Designing a minibinder against a GCN5-related N-acetyltransferase

The target is a GCN5-related N-acetyltransferase from Pseudopedobacter.

Target sequence: MEINLNIEQVTPELVWNVRQEVLYPDLGLEAVKLDDDFIGTHFGAFVDNKLAGVVSVYEDGDKLLFRKFSVRDEFQNKKIGSQLMEYVLNHAKLMEKNTIWCNARASALYFYKKFGFVSNGKTFTKNGINFMTIEKEI

Starting binder sequence: MILLEDKNMLIEIASFIKKLNTTTYGAYVNGEVVQIRVEKIKGKVDIVIYTLWDTNLSDKEKKKIKRIIREKLV

Here is the predicted structure of the unmutated complex.
Amino acid sequence: MEINLNIEQVTPELVWNVRQEVLYPDLGLEAVKLDDDFIGTHFGAFVDNKLAGVVSVYEDGDKLLFRKFSVRDEFQNKKIGSQLMEYVLNHAKLMEKNTIWCNARASALYFYKKFGFVSNGKTFTKNGINFMTIEKEI
Amino acid sequence: MILLEDKNMLIEIASFIKKLNTTTYGAYVNGEVVQIRVEKIKGKVDIVIYTLWDTNLSDKEKKKIKRIIREKLV
């Protein structure tokens, strides 16, 4: 049962493939690239040196924004995703940020609530998907 | 983009993340995306190859990639 998990910075080229597979399976790779992919910092969860999940983080003043948190379906047992989220929370502490936030799909709120995220009241719909802005004080 | 060739293997370096002792390359090996982490501490070089979940690189292929990286980029 023990898995060799390593979480470290990952280059954009690998991030795009996981985004496409997990978040945008009906789109091509060009559609998942963001203009700010070369400004953000990307972290990958590697299981036996194979990429299982990704997240992108950006500085927003004294806050940290994370985007495109994506874990492959076969790792959705909360172990890999939870460890990646804890890594990001610790990263925010090390960067001396006082808040971390994200625009999360409403369908994923149960996961983020476990880490102390709360909605700040902002909601919106994009391409038929309901989003909520969530945040956590560090 | 940097191109490294050795007979039946083409390595295309597309991006990199450089730190004090570590350079991490985003690359394509014969078109297959990989990440190659090169760490040099006290003269010792360690190279780790990361792949997508569905990528099947043999041990022989990994050894060849590491050799090329050592010769050309280290």

Every structure and binding change here is a computer prediction, not an experimental observation.

What happens with L52->E, when this binder loop leucine rests against the target's N17? The modelled interaction gets stronger, and the variant becomes the parent. Glutamate keeps that contact, hydrogen-bonds to N17 and forms a salt bridge with the target's R72. Although hydrogen bonds to the target's Q9 and T11 are lost elsewhere, an acid seems to suit these polar neighbours.

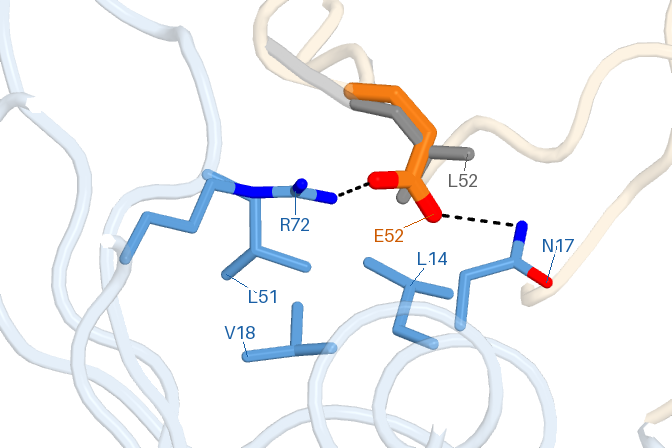
L52->E near the target's N17 and R72, with the old side chain gray, the new one orange and target residues blue. Throughout, dashed lines are the polar contacts of just the one model drawn; the description keeps to bonds found in a majority of the models.

What about F16->D with Y28->N, where the binder's F16 grazes the target's T11 and its Y28 lies against E13? This is a poorer predicted binder. Neither replacement holds a steady contact, and the binder's A14 also leaves E13. The shorter side chains may leave this patch uncovered.

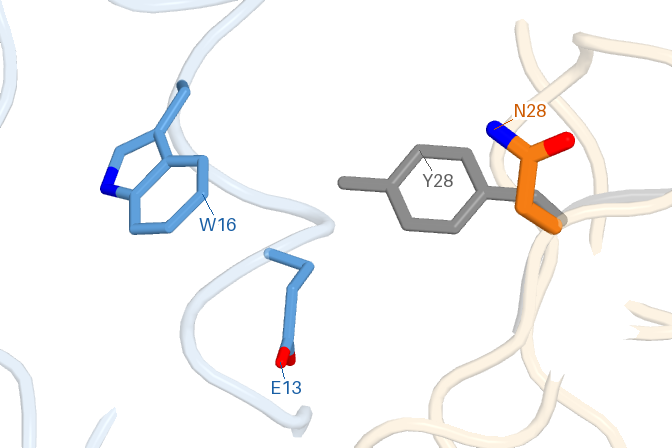
Y28->N near the target's E13 and W16.

How does the binder respond to V33->S with Q35->I? Its V33 touches the target's E13 and L14, while its Q35 touches V10 and L14 and hydrogen-bonds to the backbone of Q9 and T11. Predicted binding is far weaker, with no reliable placement on the target. Isoleucine cannot make those hydrogen bonds and serine offers little nonpolar surface, so either could be responsible.

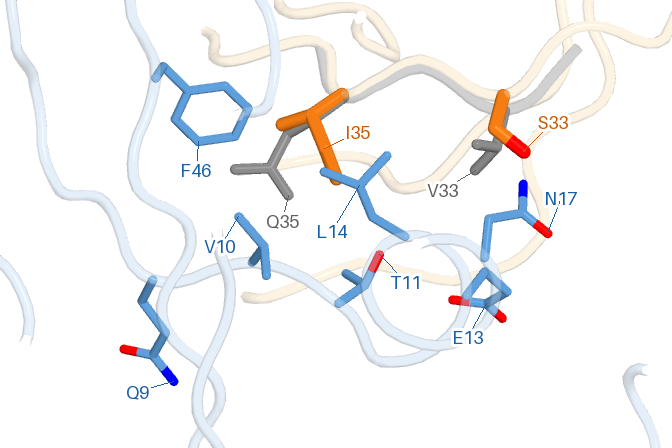
Q35->I and V33->S near the target's Q9, T11, E13 and L14.

What comes of Y50->W with T51->R? The binder's Y50 lies against the target's E8, F46 and N49 and hydrogen-bonds to N6 and E8, while its T51 pairs backbone to backbone with N49 and L51. The modelled interaction gets much weaker, and the binding arrangement becomes uncertain. Larger side chains may crowd the backbone pairing.

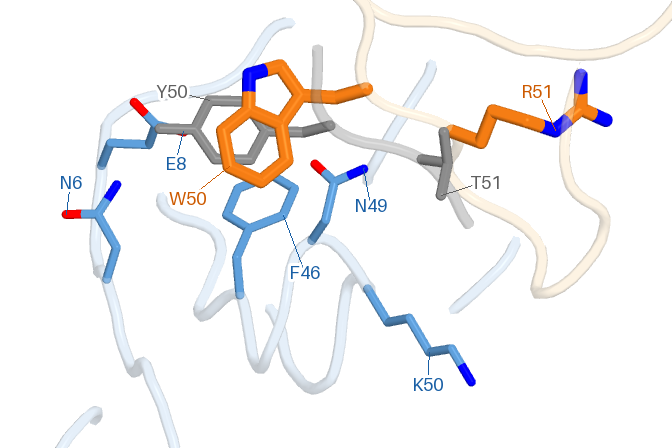
Y50->W and T51->R near the target's E8, F46 and N49.

How do V33->A and E52->D fare, shortening the binder's valine at the target's E13 and L14 and its glutamate at N17 and R72? The result is a poorer predicted binder. Alanine reaches E13 but misses L14. Aspartate keeps the hydrogen bond and salt bridge but sits near the target's negative E21. Lost nonpolar contact, charge repulsion or both could explain the drop.

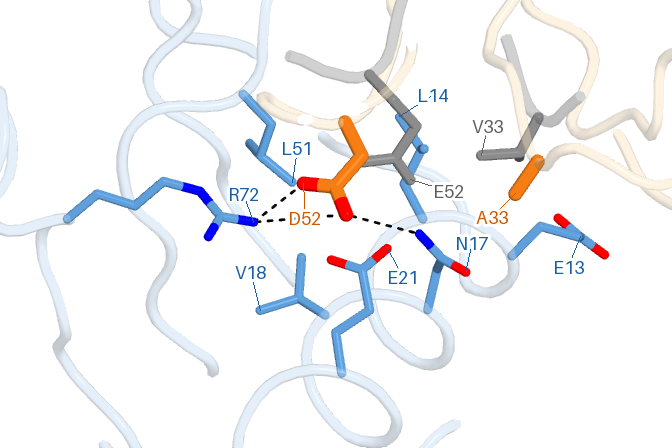
E52->D and V33->A near the target's L14, N17, E21 and R72.

What follows from I49->V with Y50->F? The binder's I49 only brushes the target's N49, and its Y50 has the ring against E8, F46 and N49 and the hydroxyl bonded to N6 and E8. The modelled interaction strengthens, making this the new parent. Valine still brushes N49, and phenylalanine keeps the ring contacts. The hydroxyl appears dispensable, though neither mutation can take sole credit.

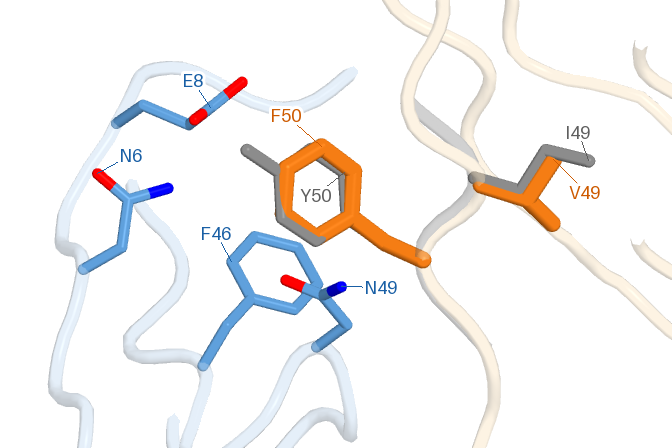
Y50->F and I49->V near the target's N6, E8, F46 and N49.

What do V33->M and V34->K do, given that the binder's V33 meets the target's E13 and L14 and its V34 hardly reaches L14? They give a far poorer predicted binder. Both replacements keep similar contacts, although the binder's Y28 loses E13. That hardly explains so large a drop; perhaps the strand misses its valines, whose branched shape favors sheet structure.

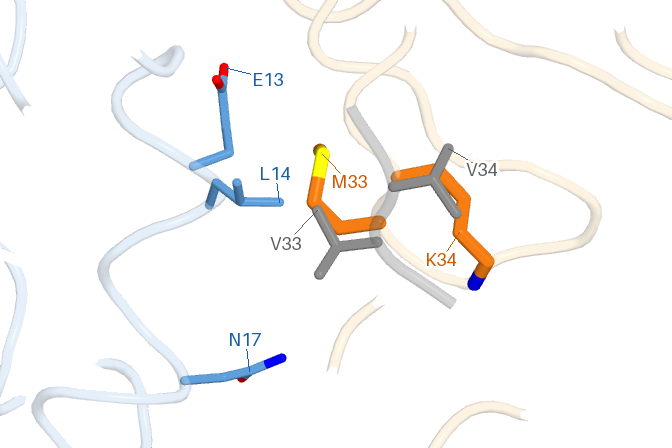
V33->M and V34->K near the target's E13, L14 and N17.

Where do I17->D and E52->L lead? The binder's I17 lies along the target's Q9, V10 and T11, and its E52 hydrogen-bonds to N17. Predicted binding falls sharply, and no dependable complex emerges. Leucine was tolerated at 52 in the starting design, which casts suspicion on the charge replacing nonpolar I17, but the pair does not isolate it.

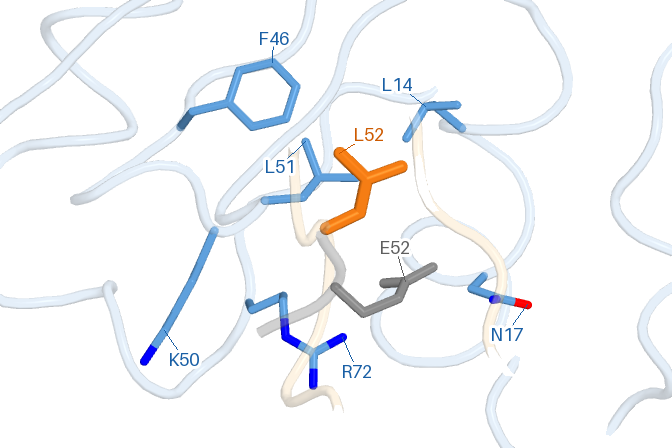
E52->L near the target's N17 and R72, with the variant laid onto the earlier design's pose.

And R37->N with V49->H, where the binder's R37 forms a salt bridge with the target's E8 and its V49 skims N49? The modelled interaction is much weaker, and the binder's position is left in doubt. Asparagine is too short and uncharged to replace that bridge, and histidine might also disturb the binder's strand.

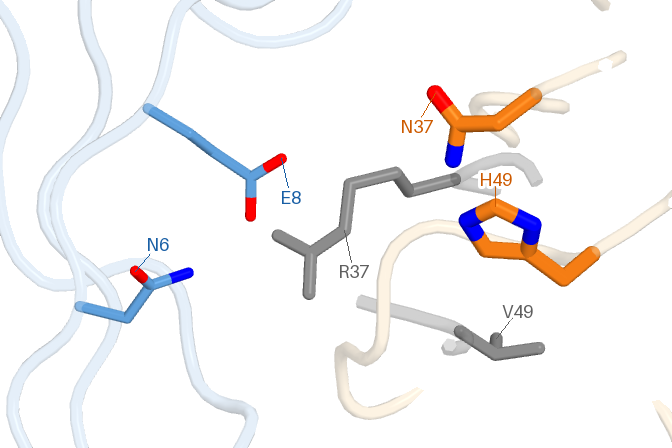
R37->N and V49->H near the target's N6 and E8.

What should we expect from V48->T with W53->P? The binder's V48 makes glancing contact with the target's N49, while its loop residue W53 spreads over K50, R72, E74 and F75. This is a better predicted binder and becomes the parent. Threonine stays marginal, proline touches only R72 and F75, and the binder's E52 loses its hydrogen bond to N17. Contacts do not explain the gain, though proline may stiffen the loop in a useful shape.

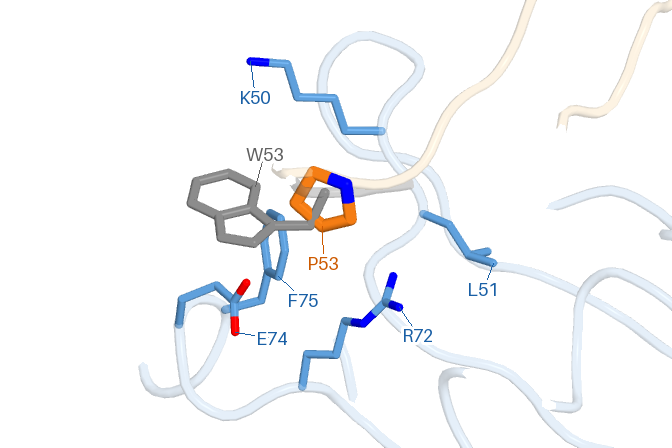
W53->P near the target's K50, R72, E74 and F75.

What does E52->Y do to a binder whose E52 forms a salt bridge with the target's R72? The modelled interaction weakens greatly. Tyrosine touches the target's L14, N17 and L51 and hydrogen-bonds to the backbone of E13 and L14, yet these additions apparently cannot replace the charge pair.

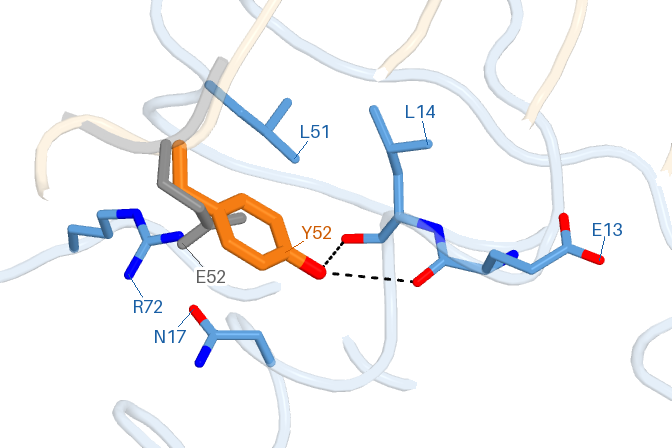
E52->Y near the target's E13, L14, N17, L51 and R72.

How about E52->A, at the same binder residue facing the target's R72? It is a much poorer predicted binder. Alanine scarcely reaches the target's L14 and N17, and the binder's D54 now lies near the like-charged E21. Since small and large replacements both suffer, the missing charge is a likelier cause than crowding.

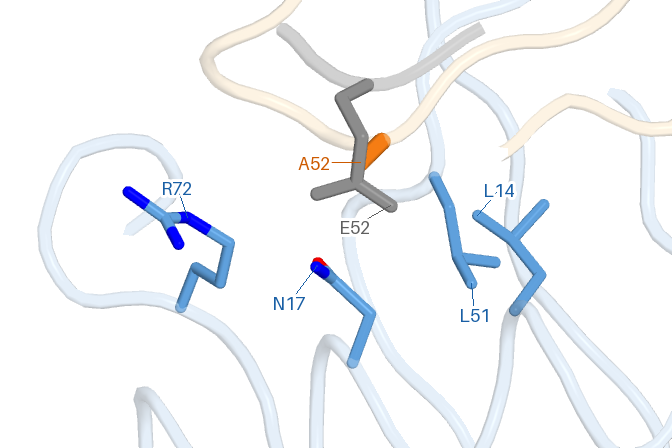
E52->A near the target's L14, N17 and R72.

What is the effect of S15->I, at a binder strand serine that hydrogen-bonds to the target's E13? Predicted binding becomes far weaker. Isoleucine settles against the target's T11 and F38 but has no hydroxyl to offer E13. This lone mutation suggests that the serine's hydrogen bond, its small size or both matter.

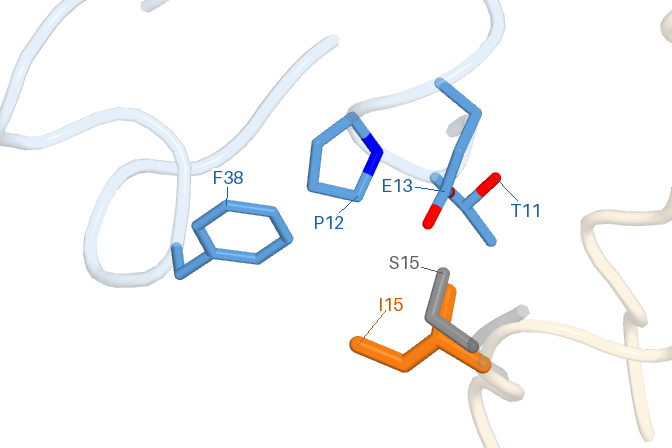
S15->I near the target's T11, E13 and F38.

What if S15->L comes with P53->L, changing the binder's serine at the target's E13 and its proline at R72 and F75? A far poorer predicted binder results. L15 touches the target's T11, P12, E13 and F38, and L53 adds E74. The lost serine hydrogen bond is again a plausible cause, and the loop may also be looser without proline.

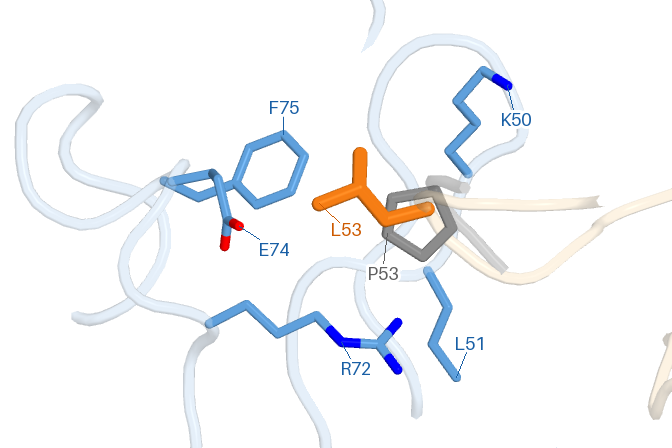
P53->L near the target's R72, E74 and F75.

How do Y28->K and F50->Y play out, when the binder's Y28 leans on the target's E13 and its F50 on E8, F46 and N49? The modelled interaction gets far weaker. Tyrosine keeps the ring contacts and hydrogen-bonds to E8. Lysine, despite its opposite charge, finds no lasting partner in E13, and the binder's A14 and V33 lose E13 too. Y28 may organize this patch, although the restored hydroxyl could share the blame.

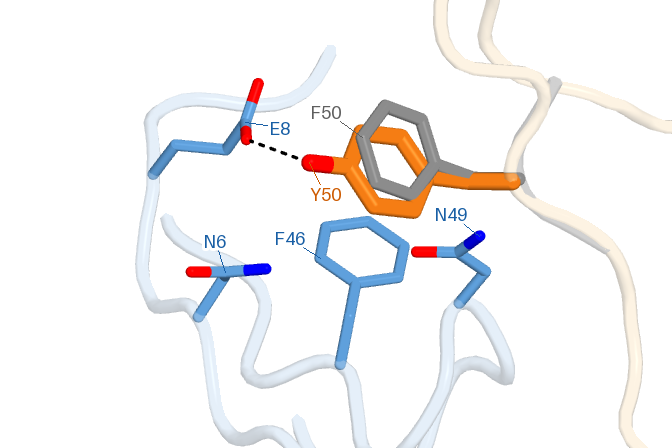
F50->Y near the target's E8, F46 and N49.

What about E5->Q with E61->Q, at binder strand and helix positions with no steady target contact? Predicted binding is essentially unchanged, and the parent stays. Neither glutamine engages the target, so these charges probably matter little to the interface.

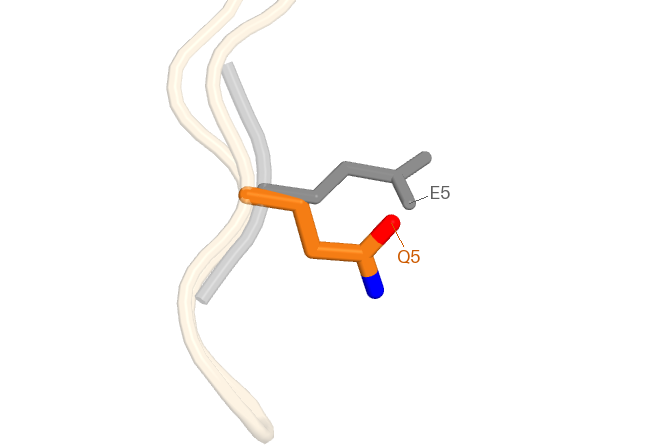
E5->Q, with no target residue close enough to be drawn.

How does E52->F fare, in place of the binder's salt-bridge partner for the target's R72? The variant is a far poorer predicted binder. Phenylalanine lies against the target's L14, N17 and L51, and the binder's D54 takes up a salt bridge with R72. Evidently this does not compensate, which suggests that the acid's placement matters as well as its presence.

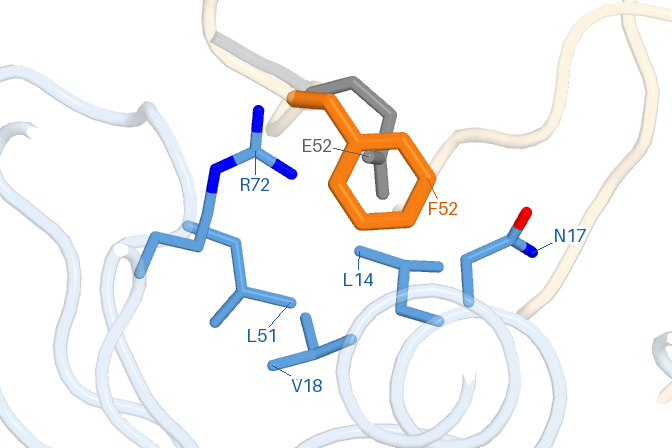
E52->F near the target's L14, N17, L51 and R72.

The best design carries V48->T, I49->V, Y50->F, L52->E and W53->P. It is a far better predicted binder than the start, with a confidently modelled interface.

Final binder sequence: MILLEDKNMLIEIASFIKKLNTTTYGAYVNGEVVQIRVEKIKGKVDITVFTEPDTNLSDKEKKKIKRIIREKLV

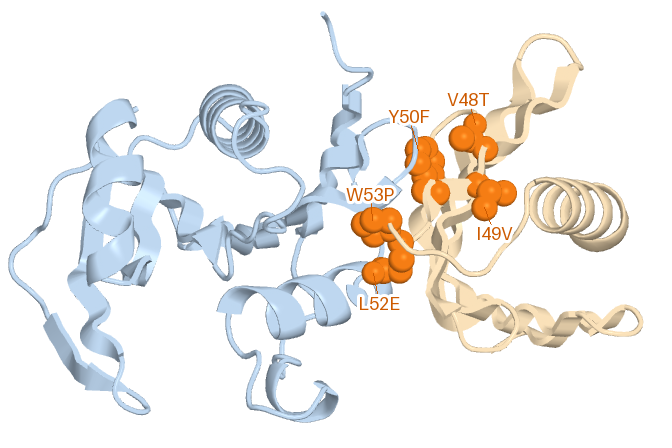
The whole final complex, with the target pale blue, the binder pale orange and side chains that differ from the start as orange spheres.

The predictions favor, most clearly, glutamate at binder position 52 facing the target's R72 and a small hydrogen-bonding serine at 15 facing E13. With less certainty, since the evidence comes from paired mutations, they favor a binder with phenylalanine at 50 against the target's F46, proline at 53 against R72 and F75, and arginine at 37 opposite E8. The binder's T51 pairs its backbone with the target's N49 and L51, and its Q35 bonds to the backbone of Q9 and T11. Nonpolar I17 and V33 and aromatic Y28 of the binder cover the target's stretch from Q9 to L14.

The predictions argue against uncharged side chains at binder position 52, bulky nonpolar ones at 15 and, more tentatively, enlarging 50 and 51 or placing polar substitutes at 17, 28 and 33. Above all, they disfavor trading a well-placed salt bridge or side-chain bond to the target's E13 for a broader nonpolar contact.